User: How does this 65-residue minibinder sit on its target, a bacterial HTH hxlR-type domain-containing protein?

Target: MILSPYRRIWLFLRPINYRMRMYEYKIPPIDLDCGVTITQYVMGAKWKPYLINCMTKGIHRPVEFQRVIKGATRRVLVQQLGELESVGIVRRVVHDTVPMKTEYFLTELGESLVPIIRMMDAWGNEHRGMFDEMGNIRAADTE

Starting design: PLSENEEEALDNLTLYEVALGYAIQAARAGNERFYRQNVQLMRDYARNIALALRFEAERQRRARQ

The two are predicted to dock like this:
């Protein structure tokens, strides 16, 4: 068991890859005691719920995501799309046209997250008045 | 400004870095299936970089004519 080819490859890579610590920070260990932590591992980054929501609306290309998701760089969006692909939420389609074109679609597993996204959206819409444009809780509208 | 092919190559480099991180995590956990899945993604991304750069070289060659 400890001598599996994949564990031996990992042991070989450890001393070489300690300079690649940034990749390790992107994928922390999961506490599997609670289903919320599993869901958060899968989609718990700033833009992932928004990316999933965009795909339900027919938005599939990086340039389109950039247009609708204000405040995100292309690199960050593509990074989070890659994370979604690696865990099986998103699949990527590459068209060998000139120029080359890439589209992102929800998998069946990714589609199963849509009801959760809808509930997050509904809560946000109901409580929109609590927040300003910077995301701070507004001074009290107690009266 | 980057061409569309150059943007695609850079996107695939970013994707490669992500899959490498997951492959390292999978190796540490002894998760052979997840490791193989992410190594395959890395191969796909590397292929796409090469393809995008080939298209860019051809675009530049045509522009010199």
């Amino acid at each position: 068991m400890i001598l599996s080819p994949y564990r031996r490859i990992w042991l070989f890579l450890r001393p070489i890859n300690y300079r690649m610590r940034m990749y390790e920070y992107k994928i922390p260990p999961i506490d599997l005691d609670c289903g919320v932590t599993i869901t958060q591992y899968v989609m718990g980054a700033k833009w992932k719920p928004y990316l999933i929501n965009c795909m339900t609306k027919g938005i599939h290309r990086p340039v389109e995501f950039q247009r609708v998701i204000k405040g995100a760089t292309r690199r960050v969006l593509v990074q989070q799309l890659g994370e979604l692909e690696s865990v099986g939420i998103v699949r990527r389609v590459v068209h060998d046209t000139v120029p080359m074109k890439t589209e992102y679609f929800l998998t069946e597993l990714g589609e199963s997250l849509v009801p959760i996204i809808r509930m997050m959206d509904a809560w946000g819409n109901e409580h929109r008045g609590m927040f300003d444009e910077m995301g701070n809780i507004r001074a009290a509208d107690t009266e | 400004p980057l061409s569309e092919n150059e943007e695609e190559a850079l996107d695939n480099l970013t994707l490669y870095e992500v899959a490498l991180g997951y492959a390292i995590q999978a190796a540490r956990a002894g998760n052979e299936r997840f490791y193989r899945q992410n190594v395959q993604l890395m191969r796909d991304y590397a292929r796409n970089i090469a393809l995008a750069l080939r298209f860019e070289a051809e675009r530049q060659r045509r522009a010199r004519q």

Model: Binder helix 1 lies along the target helix spanning Arg74 to Val87, while helix 2 reaches target Glu85, Ser86, Arg92 and the loop around Met100. All structures and binding changes here are computed by a model that assesses predicted interfaces, not measured.

User: In the first round, does the binder substitution p.Ala19Ile weaken or strengthen the predicted grip?

Model: It weakens it in the model. This helix 1 alanine grazes target Ser86; isoleucine also grazes Gly82, but the pose shifts and binder Val18 and Tyr22 each lose some packing. The extra bulk may fit poorly. The starting sequence remains the working design.

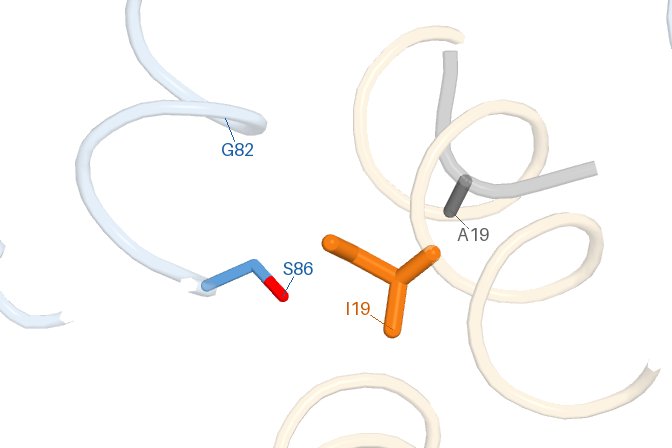
p.Ala19Ile, with the old side chain gray, the new one orange, and target Gly82 and Ser86 blue. In every panel, a dashed line is a polar contact in that particular model; the text goes by what most predictions agree on, which may be fewer bonds.

User: Is p.Glu32Ile bad news?

Model: Yes, predicted binding suffers. Neither side chain at this helix 2 position steadily touches the target. Binder Asn48 loses its packing against target Val94, but the contacts do not show why.

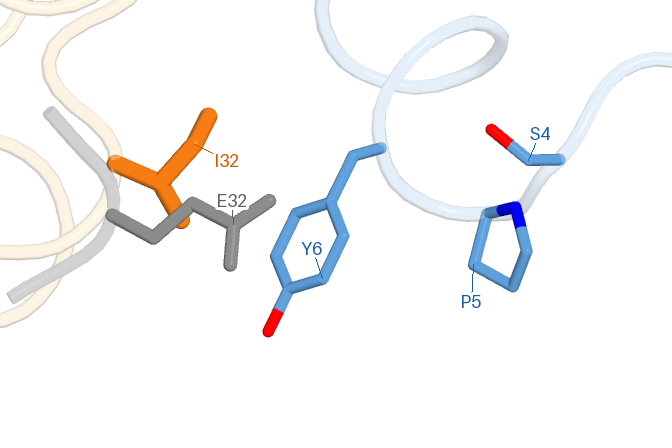
p.Glu32Ile with target Ser4, Pro5 and Tyr6.

User: What would you expect p.Asn48His to do?

Model: Strengthen binding, by the prediction. On helix 2, histidine keeps asparagine's packing against target Val94 and Met100 and adds a hydrogen bond to Arg92. The pose shifts, and binder Asn12 also bonds to that arginine. A ring that can both pack and accept a hydrogen bond seems to suit this mixed surface. His48 enters the working design.

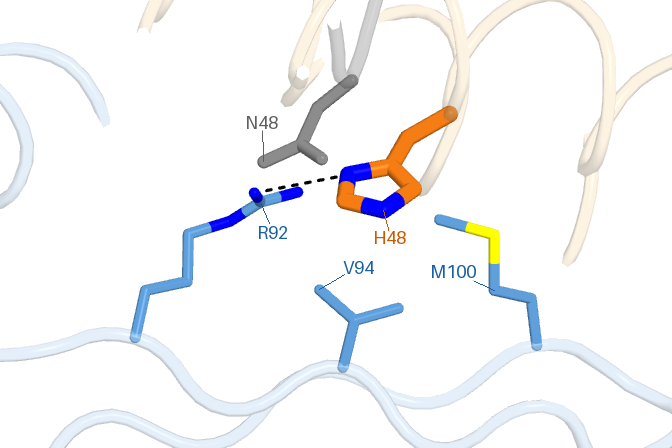
p.Asn48His with target Arg92, Val94 and Met100.

User: Do p.Glu8Tyr, p.Leu15Met and p.Tyr45Ala together impair modelled binding?

Model: Yes, the predicted loss is large. Position 8 loses its hydrogen bond to target Thr102, and Ala45 gives up tyrosine's contacts with target Glu85 and Arg92. Met15 touches more of the target than leucine, and the pose shifts. The lost polar contacts may matter, but no substitution is isolated.

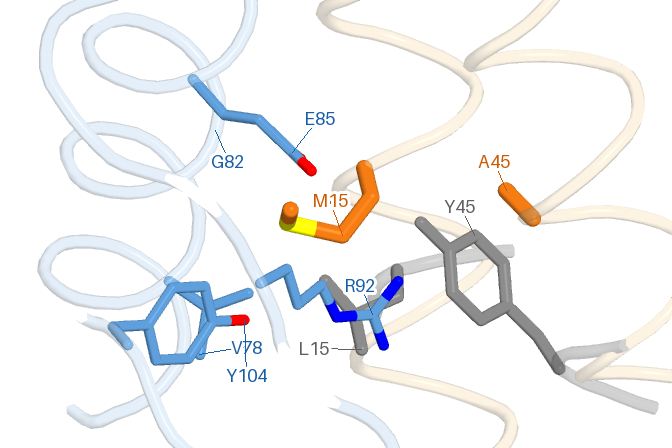
p.Leu15Met and p.Tyr45Ala with target Val78, Gly82, Glu85, Arg92 and Tyr104.

User: Does p.Asn31Gln loosen or tighten the predicted grip?

Model: Neither, the computed grip is essentially unchanged. Neither amide at this loop position makes steady target contact, and the working design keeps Asn31.

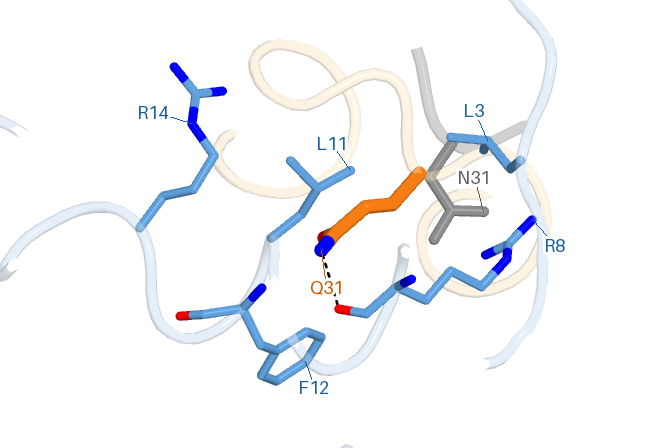
p.Asn31Gln with target Leu3, Arg8, Leu11, Phe12 and Arg14.

User: Is combining p.Thr14Leu, p.Gly30Asp and p.Phe34Lys bad news?

Model: Yes, predicted binding suffers badly. Beforehand, Thr14 rests against target Val78 and Gln79, Phe34 brushes target Ser86, and the binder's loop residue Gly30 has no steady partner. The variant cannot be placed reliably, so contacts cannot explain the loss.

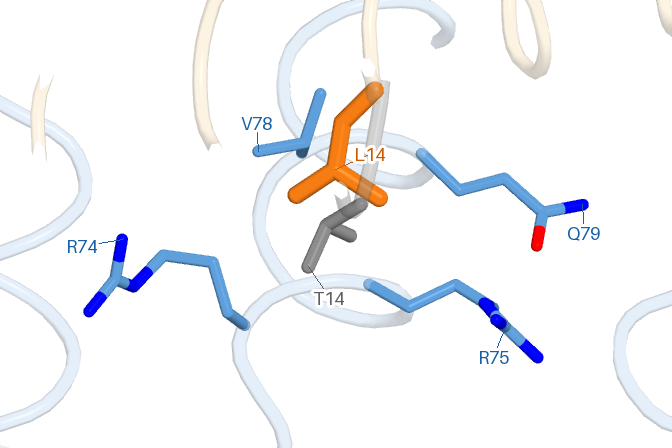
p.Thr14Leu with target Arg74, Arg75, Val78 and Gln79.

User: What would you expect from p.Asn38Gln, p.His48Asn and p.Phe55Gln?

Model: Probably nothing: computed binding stays about level. Along helix 2, Gln38 adds contacts with target Ser86, and Gln55 trades packing against target Met100 for backbone hydrogen bonds there and at Thr97. Binder Asn48, however, loses target Arg92 and Val94. Gains and losses may cancel, and the working design stands.

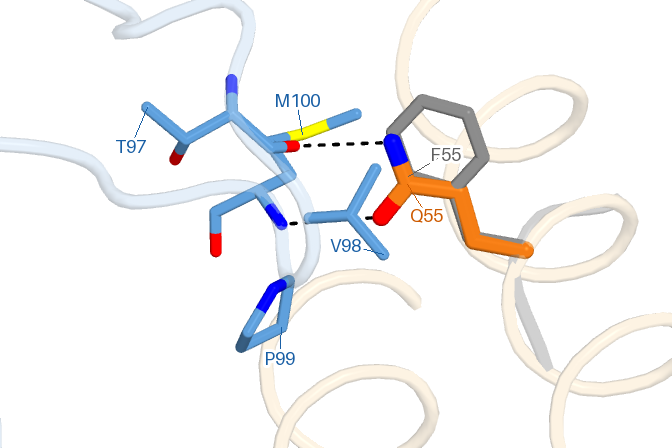
p.Phe55Gln with target Thr97 through Met100, the old binder overlaid on the new pose.

User: Does p.Tyr22Trp impair modelled binding?

Model: Yes, it is predicted to. This helix 1 tyrosine lies against target Glu83 and Ser86; tryptophan keeps Ser86 but exchanges Glu83 for Ile27. The larger ring may suit this polar patch less well.

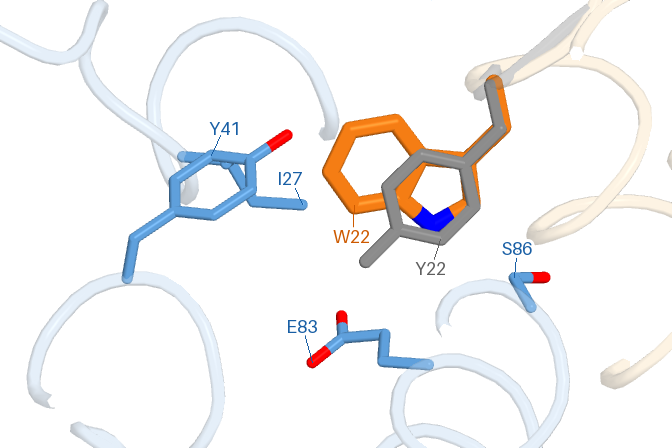
p.Tyr22Trp with target Ile27, Tyr41, Glu83 and Ser86.

User: Does p.Leu51Arg weaken or strengthen the predicted hold?

Model: Neither, in the model. On helix 2, leucine's packing against target Met100 gives way to a salt bridge with target Asp96, apparently an even trade. Leu51 stays.

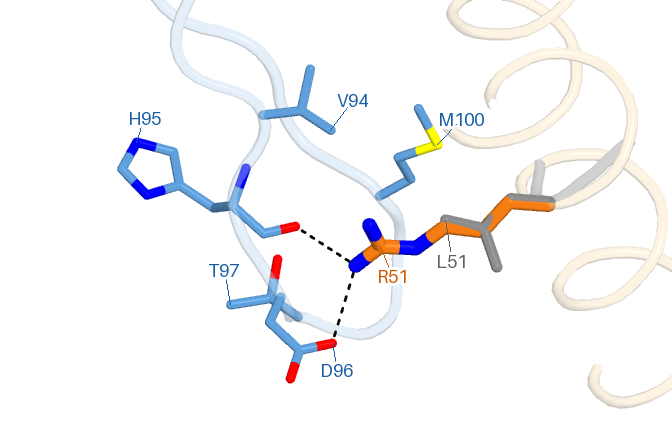
p.Leu51Arg with target Val94, Asp96 and Met100.

User: Are p.Glu7Met, p.Asn12Val and p.Tyr22Arg bad news together?

Model: Yes, predicted binding falls sharply. On helix 1, Met7 loses the salt bridge to target Arg74, Val12 loses the hydrogen bond to target Arg92, and Arg22 brings positive charge close to target Lys48. The pose shifts, and any of these could contribute.

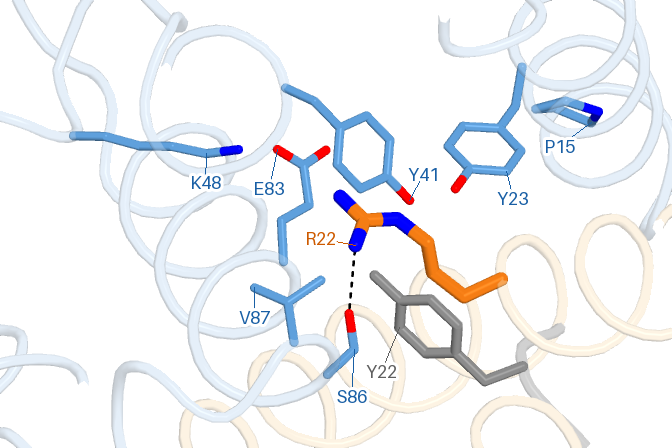
p.Tyr22Arg with target Lys48, Glu83, Ser86 and Val87.

User: What should p.Glu4Arg, p.Tyr45Thr and p.Leu51Ala do, if anything?

Model: They are expected to weaken binding greatly. Position 4 still meets target Pro99, but Thr45 loses the hydrogen bond to target Glu85, and Ala51 only skims target Met100. In the shifted pose, binder Asn12 also loses its bond to target Arg92. The shorter side chains may lack reach, though their effects are not separated.

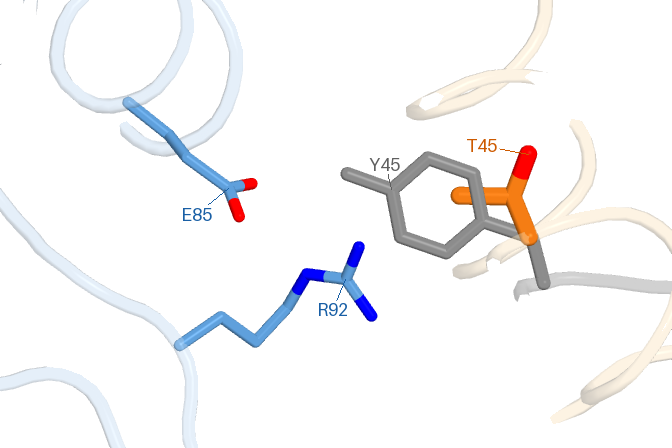
p.Tyr45Thr with target Glu85 and Arg92.

User: Does a round of p.Glu7Gly, p.Asn31Leu and p.Leu41Pro impair modelled binding?

Model: Yes, severely in the prediction, and no dependable pose emerges. Glycine cannot reproduce Glu7's salt bridge to target Arg74, and proline replaces a leucine resting against target Glu85. Both tend to destabilize helices, a possible but unproven cause.

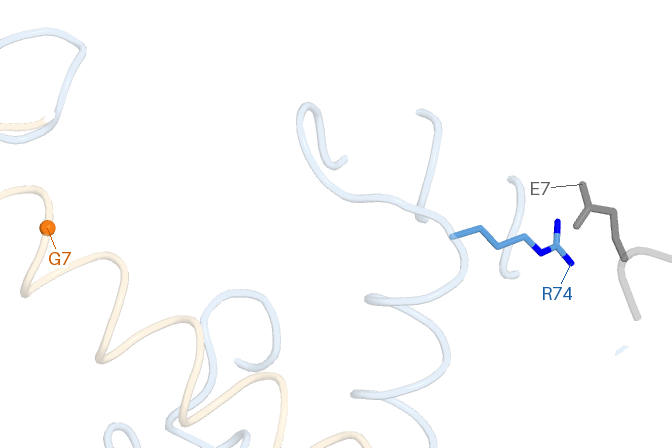
p.Glu7Gly with target Arg74, the variant overlaid on the earlier pose.

User: Does p.Asn38Gln alone weaken or strengthen the predicted grip?

Model: It strengthens the modelled grip. Asparagine already hydrogen-bonds to target Ser86; glutamine keeps that bond, adds one to the serine's backbone and packs against it, plausibly through its extra reach. The pose shifts, and binder Tyr22 regains target Val87. Gln38 joins His48 in the working design.

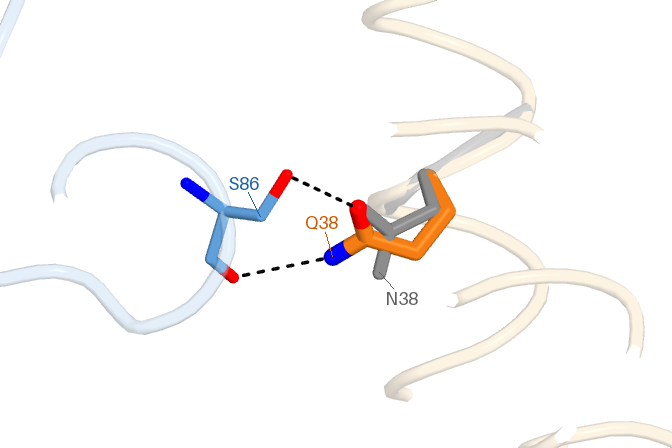
p.Asn38Gln with target Ser86.

User: Is the set p.Glu7Ser, p.Tyr45Lys and p.Phe55Gln bad news?

Model: No, good news: predicted binding rises. Ser7 gives up the salt bridge to target Arg74. Lys45 replaces a hydrogen bond to target Glu85 with a salt bridge, despite the like charge of target Arg92 nearby. Gln55 bonds to the backbone of target Thr97 and Met100, which phenylalanine's ring cannot do. All three enter the working design, with individual credit unresolved.

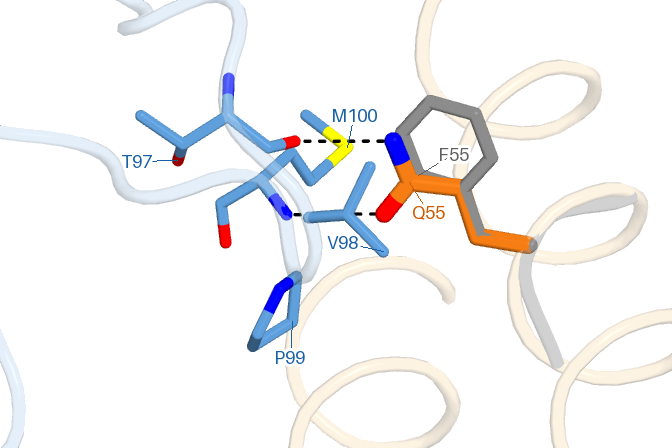
p.Phe55Gln with target Thr97, Val98, Pro99 and Met100.

User: What do you expect of p.Glu8Tyr, p.Val18Gln and p.Gln55Leu?

Model: Much weaker predicted binding. Tyr8 loses the hydrogen bond to target Thr102, and Leu55 loses those to the target loop. Gln18 bonds to target Gln79's backbone but drops valine's packing against Gln79 and Glu83. The pose shifts and binder Tyr22 loses its packing too, so several causes are possible.

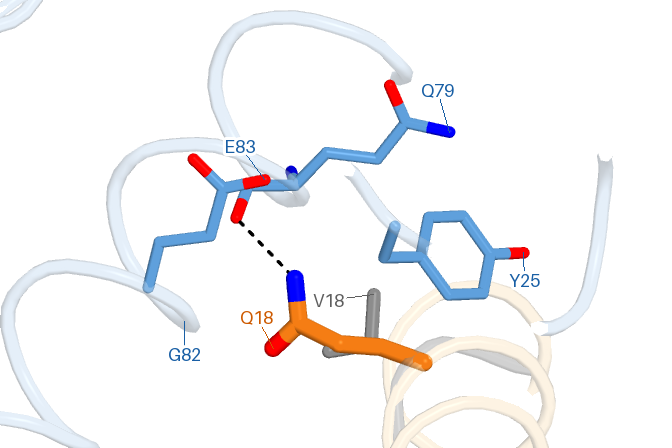
p.Val18Gln with target Tyr25, Gln79, Gly82 and Glu83.

User: Does p.Val18Tyr impair modelled binding?

Model: Yes, the computed loss is large. This helix 1 valine nestles against target Gln79, Gly82 and Glu83. Tyrosine loses Gln79, the pose shifts, and binder Tyr22 and Ile24 lose some packing. The helices probably approach too closely at the glycine to suit a large ring.

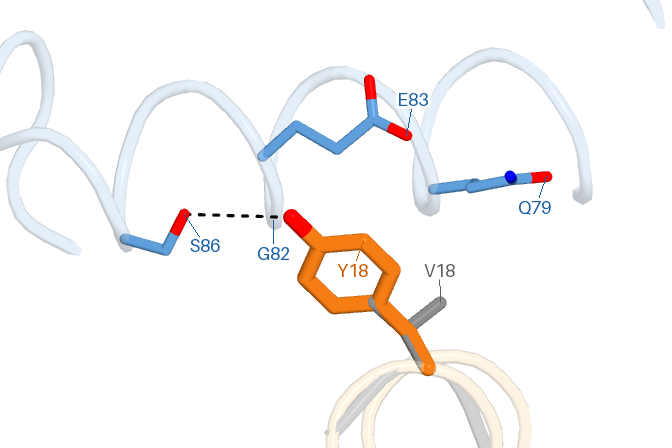
p.Val18Tyr with target Gln79, Gly82, Glu83 and Ser86.

User: Does p.Tyr22Arg alone loosen or tighten the predicted hold?

Model: It loosens it in the model. Arginine keeps target Glu83 and Ser86, even hydrogen-bonding to the serine, but loses Val87 and approaches Lys48 in a shifted pose. Charge repulsion and lost ring packing may outweigh the new bond.

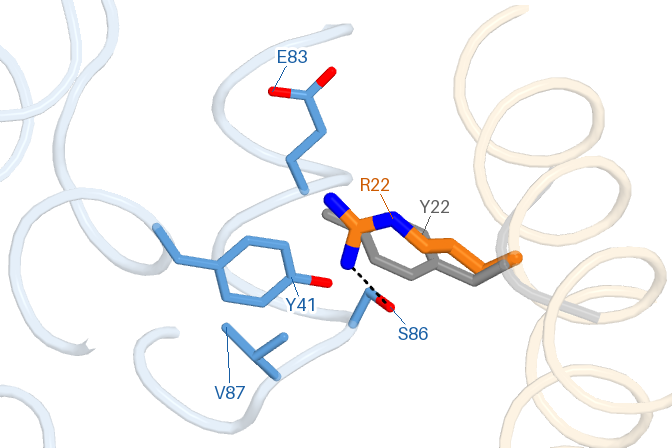
p.Tyr22Arg with target Tyr41, Glu83, Ser86 and Val87.

User: Is p.Thr14Asp bad news?

Model: No, the prediction is neutral. On helix 1, threonine's packing against target Val78 and Gln79 is exchanged for a salt bridge with target Arg75 as the pose shifts. These seem to balance, and Thr14 stays.

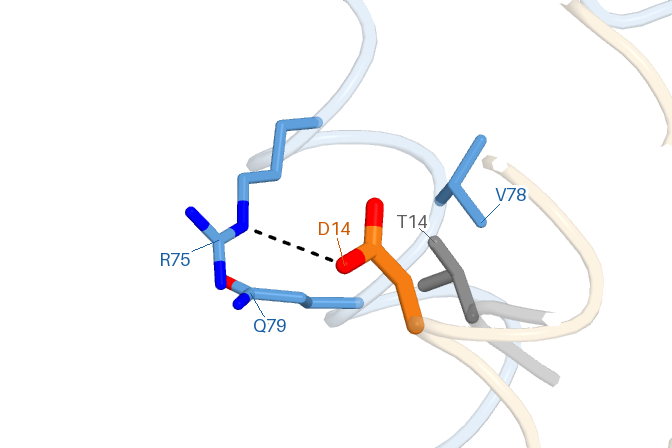
p.Thr14Asp with target Arg75, Val78 and Gln79.

User: Which design comes out best?

Model: The one carrying p.Glu7Ser, p.Asn38Gln, p.Tyr45Lys, p.Asn48His and p.Phe55Gln. It is predicted to bind far better than the start, with a confidently modelled interface.

Final design: PLSENESEALDNLTLYEVALGYAIQAARAGNERFYRQQVQLMRDKARHIALALRQEAERQRRARQ

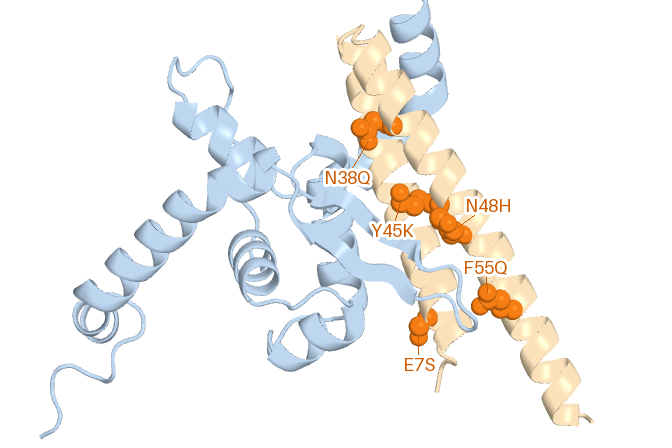
The final complex, with the target pale blue, the binder pale orange and the changed side chains as orange spheres.

User: What does this target want from a binder?

Model: On helix 1, the predictions favor compact Val18 against target Gly82 and Tyr22 across target Glu83, Ser86 and Val87. Binder Glu8, Asp11 and Asn12 supply polar links to target Thr102, Arg74 and Arg92 respectively, while binder Leu15 covers target Val78.

On helix 2, they favor side chains that both pack and hydrogen-bond: Gln38 at target Ser86, and His48 at target Arg92, Val94 and Met100. Binder Lys45 at target Glu85 and binder Gln55 along the target loop are favored only as part of a combination. Binder positions 14 and 51 tolerate trading packing for a salt bridge.

The predictions argue against bulky replacements at binder positions 18 and 19, tryptophan or arginine at 22, and isoleucine at 32. Tyrosine at 8, short side chains at 45 and helix-breaking residues also look risky, though that evidence comes only from combined substitutions.